# Interface mutations in an antibody Fv against a DsbA-family protein

The target was a predicted DsbA-family dithiol-disulfide isomerase from Mycobacteriaceae: MRTIEVFADVLCPFTHVGLRTLVDRRNRSGRTEPRLRIRAWPLELINGKPLDPHHVDAEIVALRAAVRPDLFTGLSVETFPTTSMAAYALTAAADRTGDPVLGEEVGLAVRHVLFEEGLDIGRSEIVAQIADRFGLKALDGKATSAAVEADWAEGRARGVIGSPHFLTEDGGSWFCPSLAISRDDVGNFVVAWKTDSEAFVESVFG

The starting Fv was: VH: EVQLQQSGPELVKPGASVKISCKTSGYTSTNYFMYWVKQSHGKSLEWIGGIDYADGYASYNQNFKGKATLTVDRSSSTAYMELRSLTSEDSAVYYCARAPLRVPSGMEHWGQGTSVTVSS VL: DIVMTQSQKFMSTSVGDRVSVTCKASQNIYSYLAWYQQKPGQSPKALIYSASIRASGVPDRFTGSGSGTDFTLTISNVQSEDLAEYFCQQDYNVPFTFGGGTKLEIK

Backbone model:
Amino acid sequence: MRTIEVFADVLCPFTHVGLRTLVDRRNRSGRTEPRLRIRAWPLELINGKPLDPHHVDAEIVALRAAVRPDLFTGLSVETFPTTSMAAYALTAAADRTGDPVLGEEVGLAVRHVLFEEGLDIGRSEIVAQIADRFGLKALDGKATSAAVEADWAEGRARGVIGSPHFLTEDGGSWFCPSLAISRDDVGNFVVAWKTDSEAFVESVFG
Amino acid sequence: EVQLQQSGPELVKPGASVKISCKTSGYTSTNYFMYWVKQSHGKSLEWIGGIDYADGYASYNQNFKGKATLTVDRSSSTAYMELRSLTSEDSAVYYCARAPLRVPSGMEHWGQGTSVTVSS
Amino acid sequence: DIVMTQSQKFMSTSVGDRVSVTCKASQNIYSYLAWYQQKPGQSPKALIYSASIRASGVPDRFTGSGSGTDFTLTISNVQSEDLAEYFCQQDYNVPFTFGGGTKLEIK
């Protein structure tokens, strides 16, 4: 089973779009691989504070307007998670199984529940409901912290600079390869598909 | 406006092969899935397969493996489907249909259809 | 393969009415559902994608709803030109399968 690694934050809306778009393209082409091995890039730890829900909402508005109007159907600012750690407890548990299909499905499921169903994946009870769907048990807090910090350290050592950052089997290193993200003169997010992403696609599927 | 123009009707004998073309006009972008769909008279639609224009990777419905072959010529914006070893069961209207790679928008553009009639 | 079922093969309605065409998937396809209109003698036309998003140029009297396994195409204020066959199609996983179709007649 071919895999690609992606270092990503579970609460990052650009990651949700990037992963969903790549998986949609894989599936709609009739491929079953590569599968995503989703590693933690824990922005709340890196930044020393929770993600700002209003900042995330502004990013989502731009993403919906420019690239994926079909996504972000359930999210509200009032219910946005205050921590990513409960979700990482489940995604780390899935990664430890060594099953690349399960690891990918869980990583996509936690993002779907957050961004499309509007449920707070920062809460252990919501994460437990997701875990039950997959026959998994989330890691305890100590094991979760250790797994997240190990992924973060490995990502730094391998040159990861943000979420999402893909590392492909051919040795490619791709930070946010599908989306161009900037701000205009008044500070609004401007998002577009990258015009030069074919090299990334060839690295993934080639 | 995007238009998909298919090659004309085919009347052929059993055992023959046909190659149907599907040419795109009105586009500035080249990154698409091209899907092929069979509609037998008075029947529903059946997905034959698809091809990713970006890398030429083709996939097939199991029912059409060995029957259909999909190719693309990106320089002429033309997709092809070859049907081989034709029998009367292959008599149908065949459509090409395009979808964008990045947004799951279904098959947003359809060709006009190509009638294939297999008779002895 | 994912089986798409349109349990009503024929429906009859009147101009100005509201009609709903249903489609059921044999497994969870989330919102990966498209609707097509095929008028007599024509190729299919995209109406709805991602279960609820209208394709370009489609009048707002066509609405799609549902997720998971149960989906509905609703035509409000039916017009005489809505005489057609309507197909659902999942694009979640290959092979991309279609429903059997629902023919709408205007009486």

The site comprised a helical stretch of the target bearing R20, D24, R25 and R28, the following loop at G30 and R31, and surfaces around R68 to D70 and W193 to F205. Binder residues carry VH or VL, unmarked residues are the target's, and numbering is sequential along each chain. Structures and effects alike came from computation, not experiment.

1. Predicted affinity after VH D55E+S59N stood about level with that of the starting design, which was retained. In CDR-H2, the longer VH E55 kept the salt bridge to R31 and also reached R25. VH N59 rested against S29 and G30 instead of hydrogen-bonding to the S29 backbone, and VH F33 lost its packing on R25. Gains and losses may have cancelled.

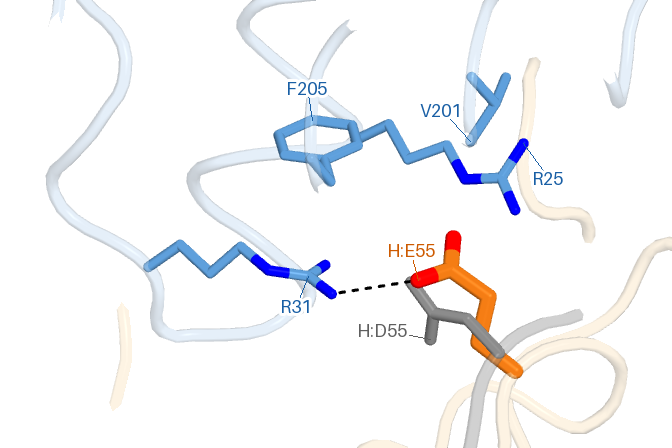
VH D55E near target R25 and R31, with the old side chain gray, the new one orange and target residues blue. Throughout, dashed lines are the polar contacts of just the one model drawn; some don't hold up in repeat predictions, and the text doesn't count them.

2. VH A54V+S59G, compared with the starting design, produced far looser predicted binding. VH A54 had only grazed R25, whereas valine lay against the charged E198. Glycine removed the hydroxyl through which VH S59 bonded to the S29 backbone, and may also have made the region more flexible. Either change could have been responsible.

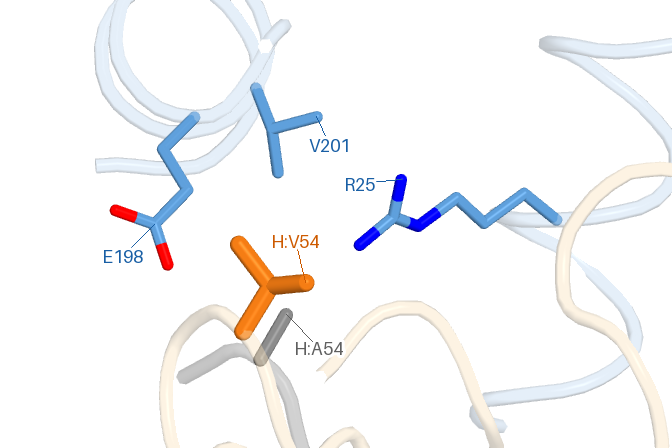
VH A54V beside target R25, E198 and V201.

3. The prediction for VH D52E+P100S was much stronger binding, making this the best design so far. VH D52 had paired with R25 alone, while the longer glutamate bridged R25 and R31. In CDR-H3, serine preserved proline's backbone hydrogen bond to R28, although VH R102 no longer packed against T21. Added charge pairing or a less constrained loop could have helped.

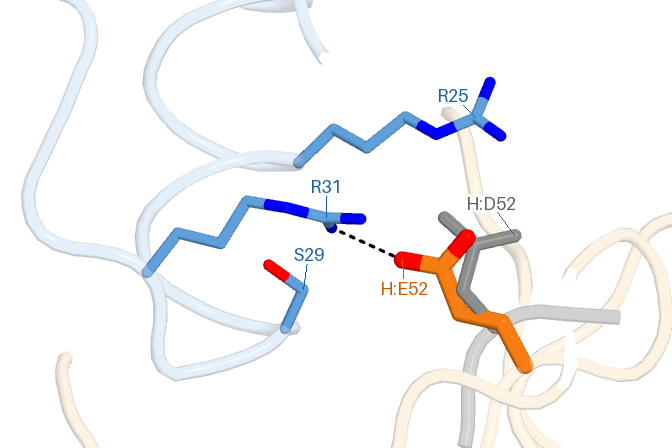
VH D52E with target R25, S29 and R31.

4. The computed verdict on VL N93K+V94A was greatly reduced binding relative to mutant 3. In CDR-L3, lysine gave up asparagine's marginal contact with N27, and alanine kept little of valine's packing against G30. These modest changes did not readily explain so large a decline.

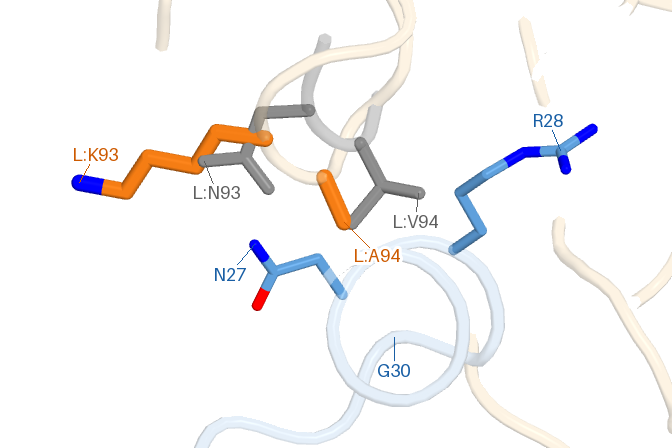
VL N93K+V94A opposite target N27, R28 and G30.

5. Modelling placed VH Y35W+S105G below the best design so far. In CDR-H1, VH Y35 had hydrogen-bonded to the R28 backbone, but tryptophan merely brushed that residue. VH G105 formed a backbone hydrogen bond to R28, which serine had scarcely reached, and packing increased at S29, R68 and D70. The lost tyrosine bond or glycine's flexibility may have outweighed these gains.

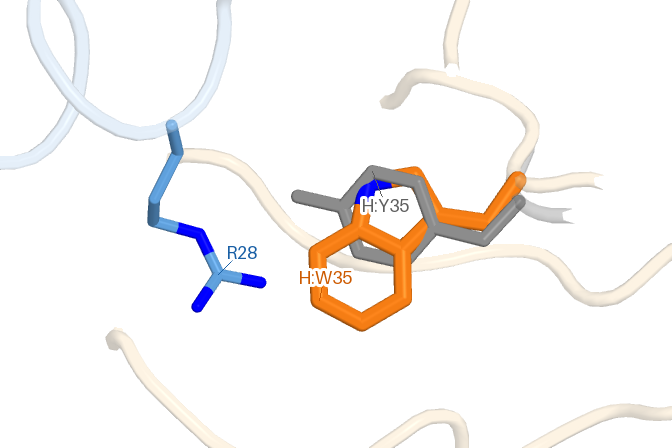
VH Y35W next to target R28.

6. With VH E52D+L101T, predicted binding went up, and this mutant became the best design so far. Leucine had simply packed against R25, whereas threonine both packed and hydrogen-bonded, plausibly a better match for arginine. The restored VH D52 held both R25 and R31, so that pairing did not require glutamate. The VH T30 backbone also gained a bond to R25, and framework residue VH R74 a salt bridge to E198.

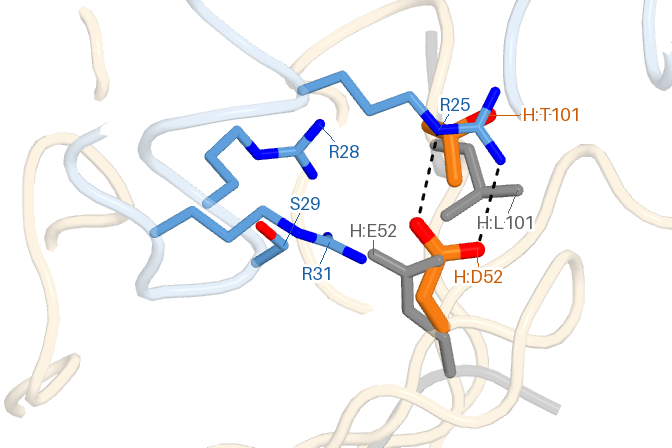
VH E52D+L101T among target R25, R28, S29 and R31.

7. Computed affinity after VL S50I+D91N fell below that of mutant 6. In CDR-L2, isoleucine pressed a nonpolar group against D70, which serine had hardly touched. VL N91 stayed at the margin of R28 but lacked aspartate's complementary charge. Both mutations arguably suited their charged neighbours less well, despite a new hydrogen bond from VH N31 to R25.

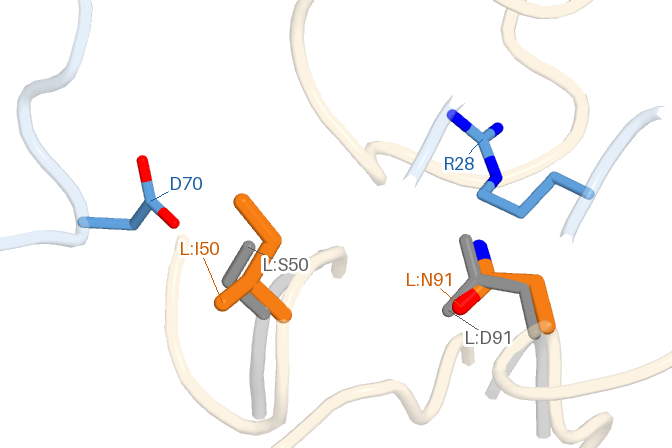
VL S50I+D91N with target R28 and D70.

8. Set against the best design so far, VH N31A+A99Y gave looser modelled binding. Alanine removed the hydrogen bond from VH N31 to S197. VH Y99 packed against and bonded to R28, which VH A99 had only skimmed, but VH S100 and VH P104 lost their hold on that arginine. The bulky ring seemed to rearrange CDR-H3, displacing existing contacts as it added its own.

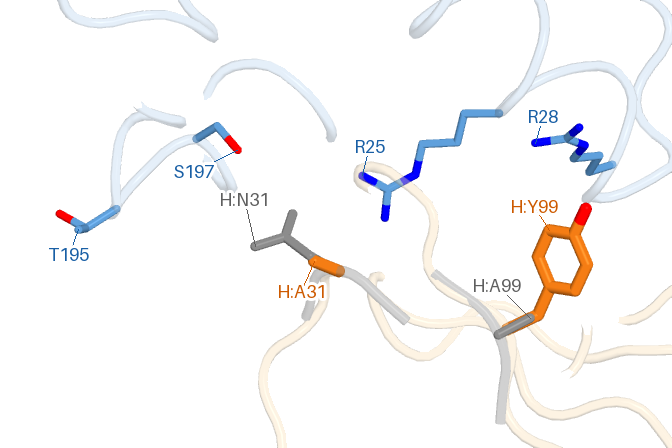
VH N31A+A99Y near target R25, R28 and S197.

9. VH T101Q+R102Y was predicted to make binding far weaker. Glutamine reproduced threonine's contacts with R25. Tyrosine retained the backbone bond to R68 and the packing against W193, but not arginine's hydrogen bond to the K194 backbone. The links from VH T30 and VH D52 to R25, and from VH R74 to E198, also disappeared, suggesting a disturbance well beyond CDR-H3.

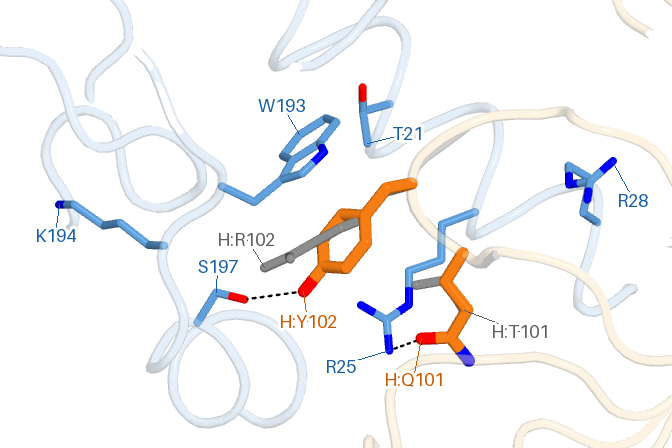
VH T101Q+R102Y alongside target R25, W193, K194 and S197.

10. For VH Y35E + VL F96Y, the computed verdict was reduced binding. Glutamate made no lasting contact where VH Y35 had lightly touched R28, so an opposite charge did not guarantee a salt bridge. VL Y96 kept phenylalanine's packing on R28 and added a bond to its backbone. Packing by VH P104 on R28 and VL V94 on G30 was lost, possibly outweighing that addition.

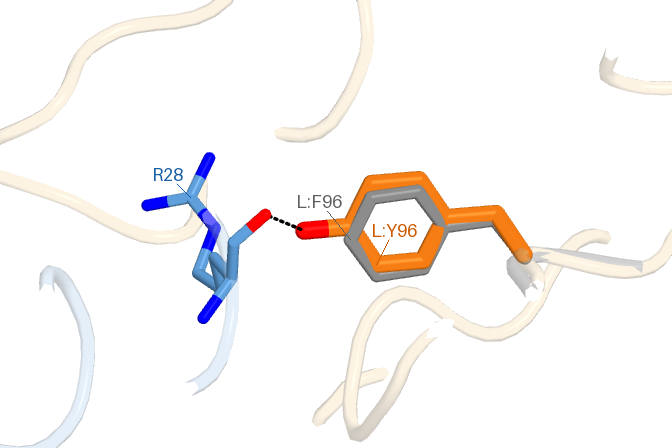
VL F96Y beside target R28.

11. Modelling of VL N93K+V94A, now made in mutant 6, placed it roughly level with that design, which was retained. As in mutant 4, the faint N27 contact vanished and packing at G30 dwindled. Similar local changes thus accompanied very different outcomes, implying that the cost depended on the rest of the interface.

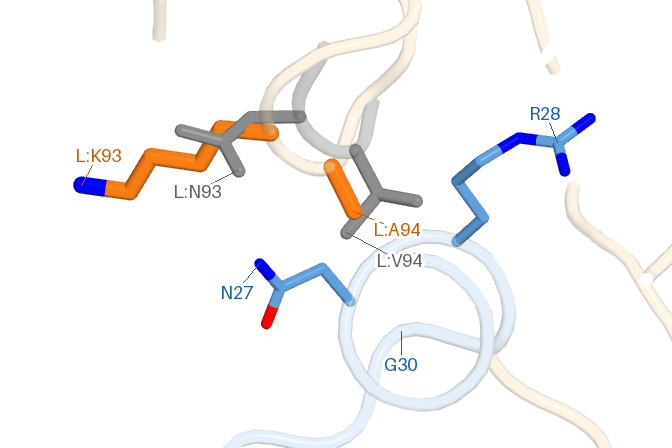
VL N93K+V94A near target N27, R28 and G30.

12. With VH A54S+V103I, predicted binding stayed about the same, and neither mutation was kept. Serine turned a glancing contact with R25 into a hydrogen bond, while isoleucine lay against R68 as valine had. VH T30 switched its bonding from R25 to E198, and VH R74 lost its salt bridge, so the changes may have amounted to an even exchange.

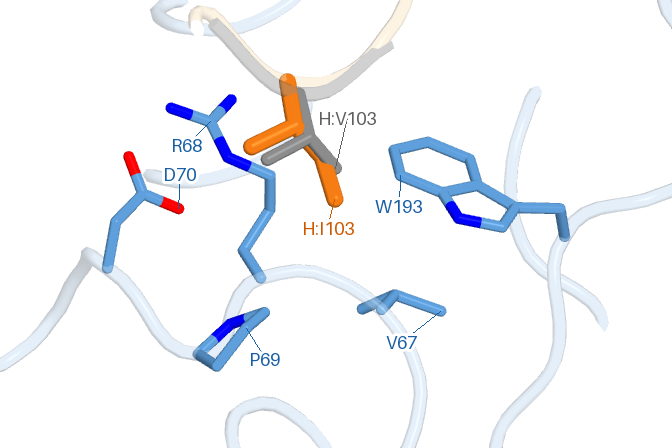
VH V103I with target V67, R68, P69, D70 and W193.

13. Expected affinity after VH R102I + VL Y32L stood below that of the best design so far. Isoleucine maintained the R68 and W193 contacts but lost the bond to the K194 backbone. In CDR-L1, leucine forfeited tyrosine's hydrogen bonds to R20 and D24 and its packing on D24. The missing polar groups probably mattered, though their separate costs were unresolved.

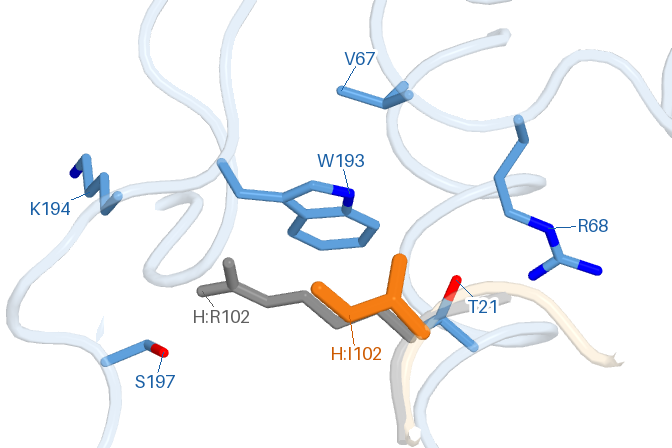
VH R102I among target R68, W193, K194 and S197.

14. VH Y35W+T101V produced predicted binding roughly equivalent to that of mutant 6 and was not carried forward. Tryptophan packed against R28 more fully than tyrosine had. Valine, similar to threonine in shape, kept the packing on R25 without the hydrogen bond. Either that bond was dispensable or the larger ring compensated for it.

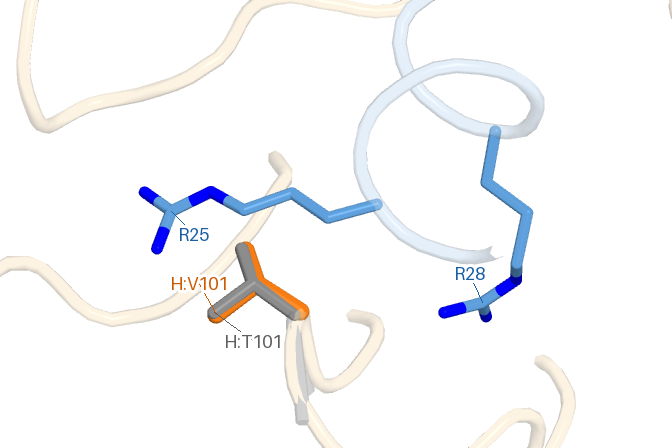
VH T101V next to target R25 and R28.

15. VL V94A+F96L was predicted to make binding stronger, and both mutations were kept. VL A94 exchanged valine's packing at G30 for a backbone-to-backbone hydrogen bond with N27. Leucine largely gave up phenylalanine's contact with R28, while VL D91 came to pack against R28, and VH P104 against R68 and D70. The smaller side chains may together have let neighbouring residues settle closer.

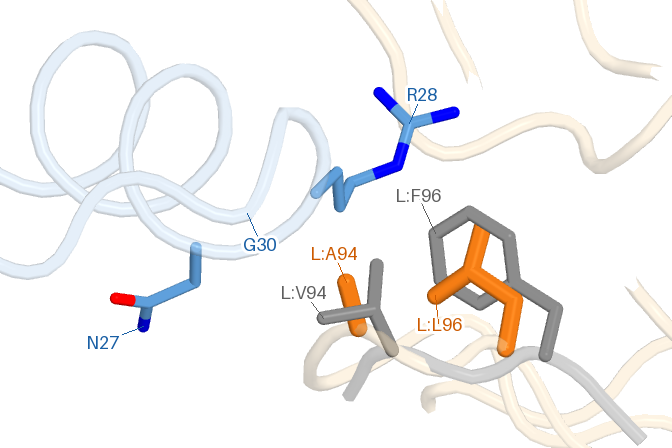
VL V94A+F96L opposite target N27, R28 and G30.

Mutant 15 was the best design overall, with far better predicted binding than the start. It carried VH P100S+L101T and VL V94A+F96L: VH: EVQLQQSGPELVKPGASVKISCKTSGYTSTNYFMYWVKQSHGKSLEWIGGIDYADGYASYNQNFKGKATLTVDRSSSTAYMELRSLTSEDSAVYYCARASTRVPSGMEHWGQGTSVTVSS VL: DIVMTQSQKFMSTSVGDRVSVTCKASQNIYSYLAWYQQKPGQSPKALIYSASIRASGVPDRFTGSGSGTDFTLTISNVQSEDLAEYFCQQDYNAPLTFGGGTKLEIK

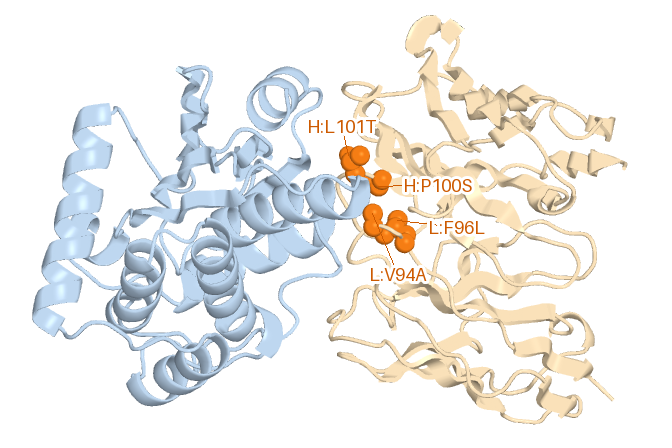
The final complex, with the target pale blue, the binder pale orange and side chains differing from the start as orange spheres.

The predictions favoured a binder organised around the target's arginines. R25 and R31 were met by acidic side chains at VH 52 and VH 55, with a compact, branched residue at VH 101. R28 was held by VH F33, VH Y35, the VH S100 backbone, VH P104 and the acidic VL D91. Around this core, the preferred designs kept serine at VH 59, arginine at VH 102 and tyrosine at VL 32, each supplying hydrogen bonds, and paired alanine at VL 94 with leucine at VL 96.

The predictions disfavoured combinations that removed those hydrogen-bonding side chains, crowded R28 from VH 99, or neutralised VL D91 while setting a hydrophobic group against D70. Because mutations came in pairs, and one pair behaved differently in two backgrounds, these preferences remained inferences for any single position.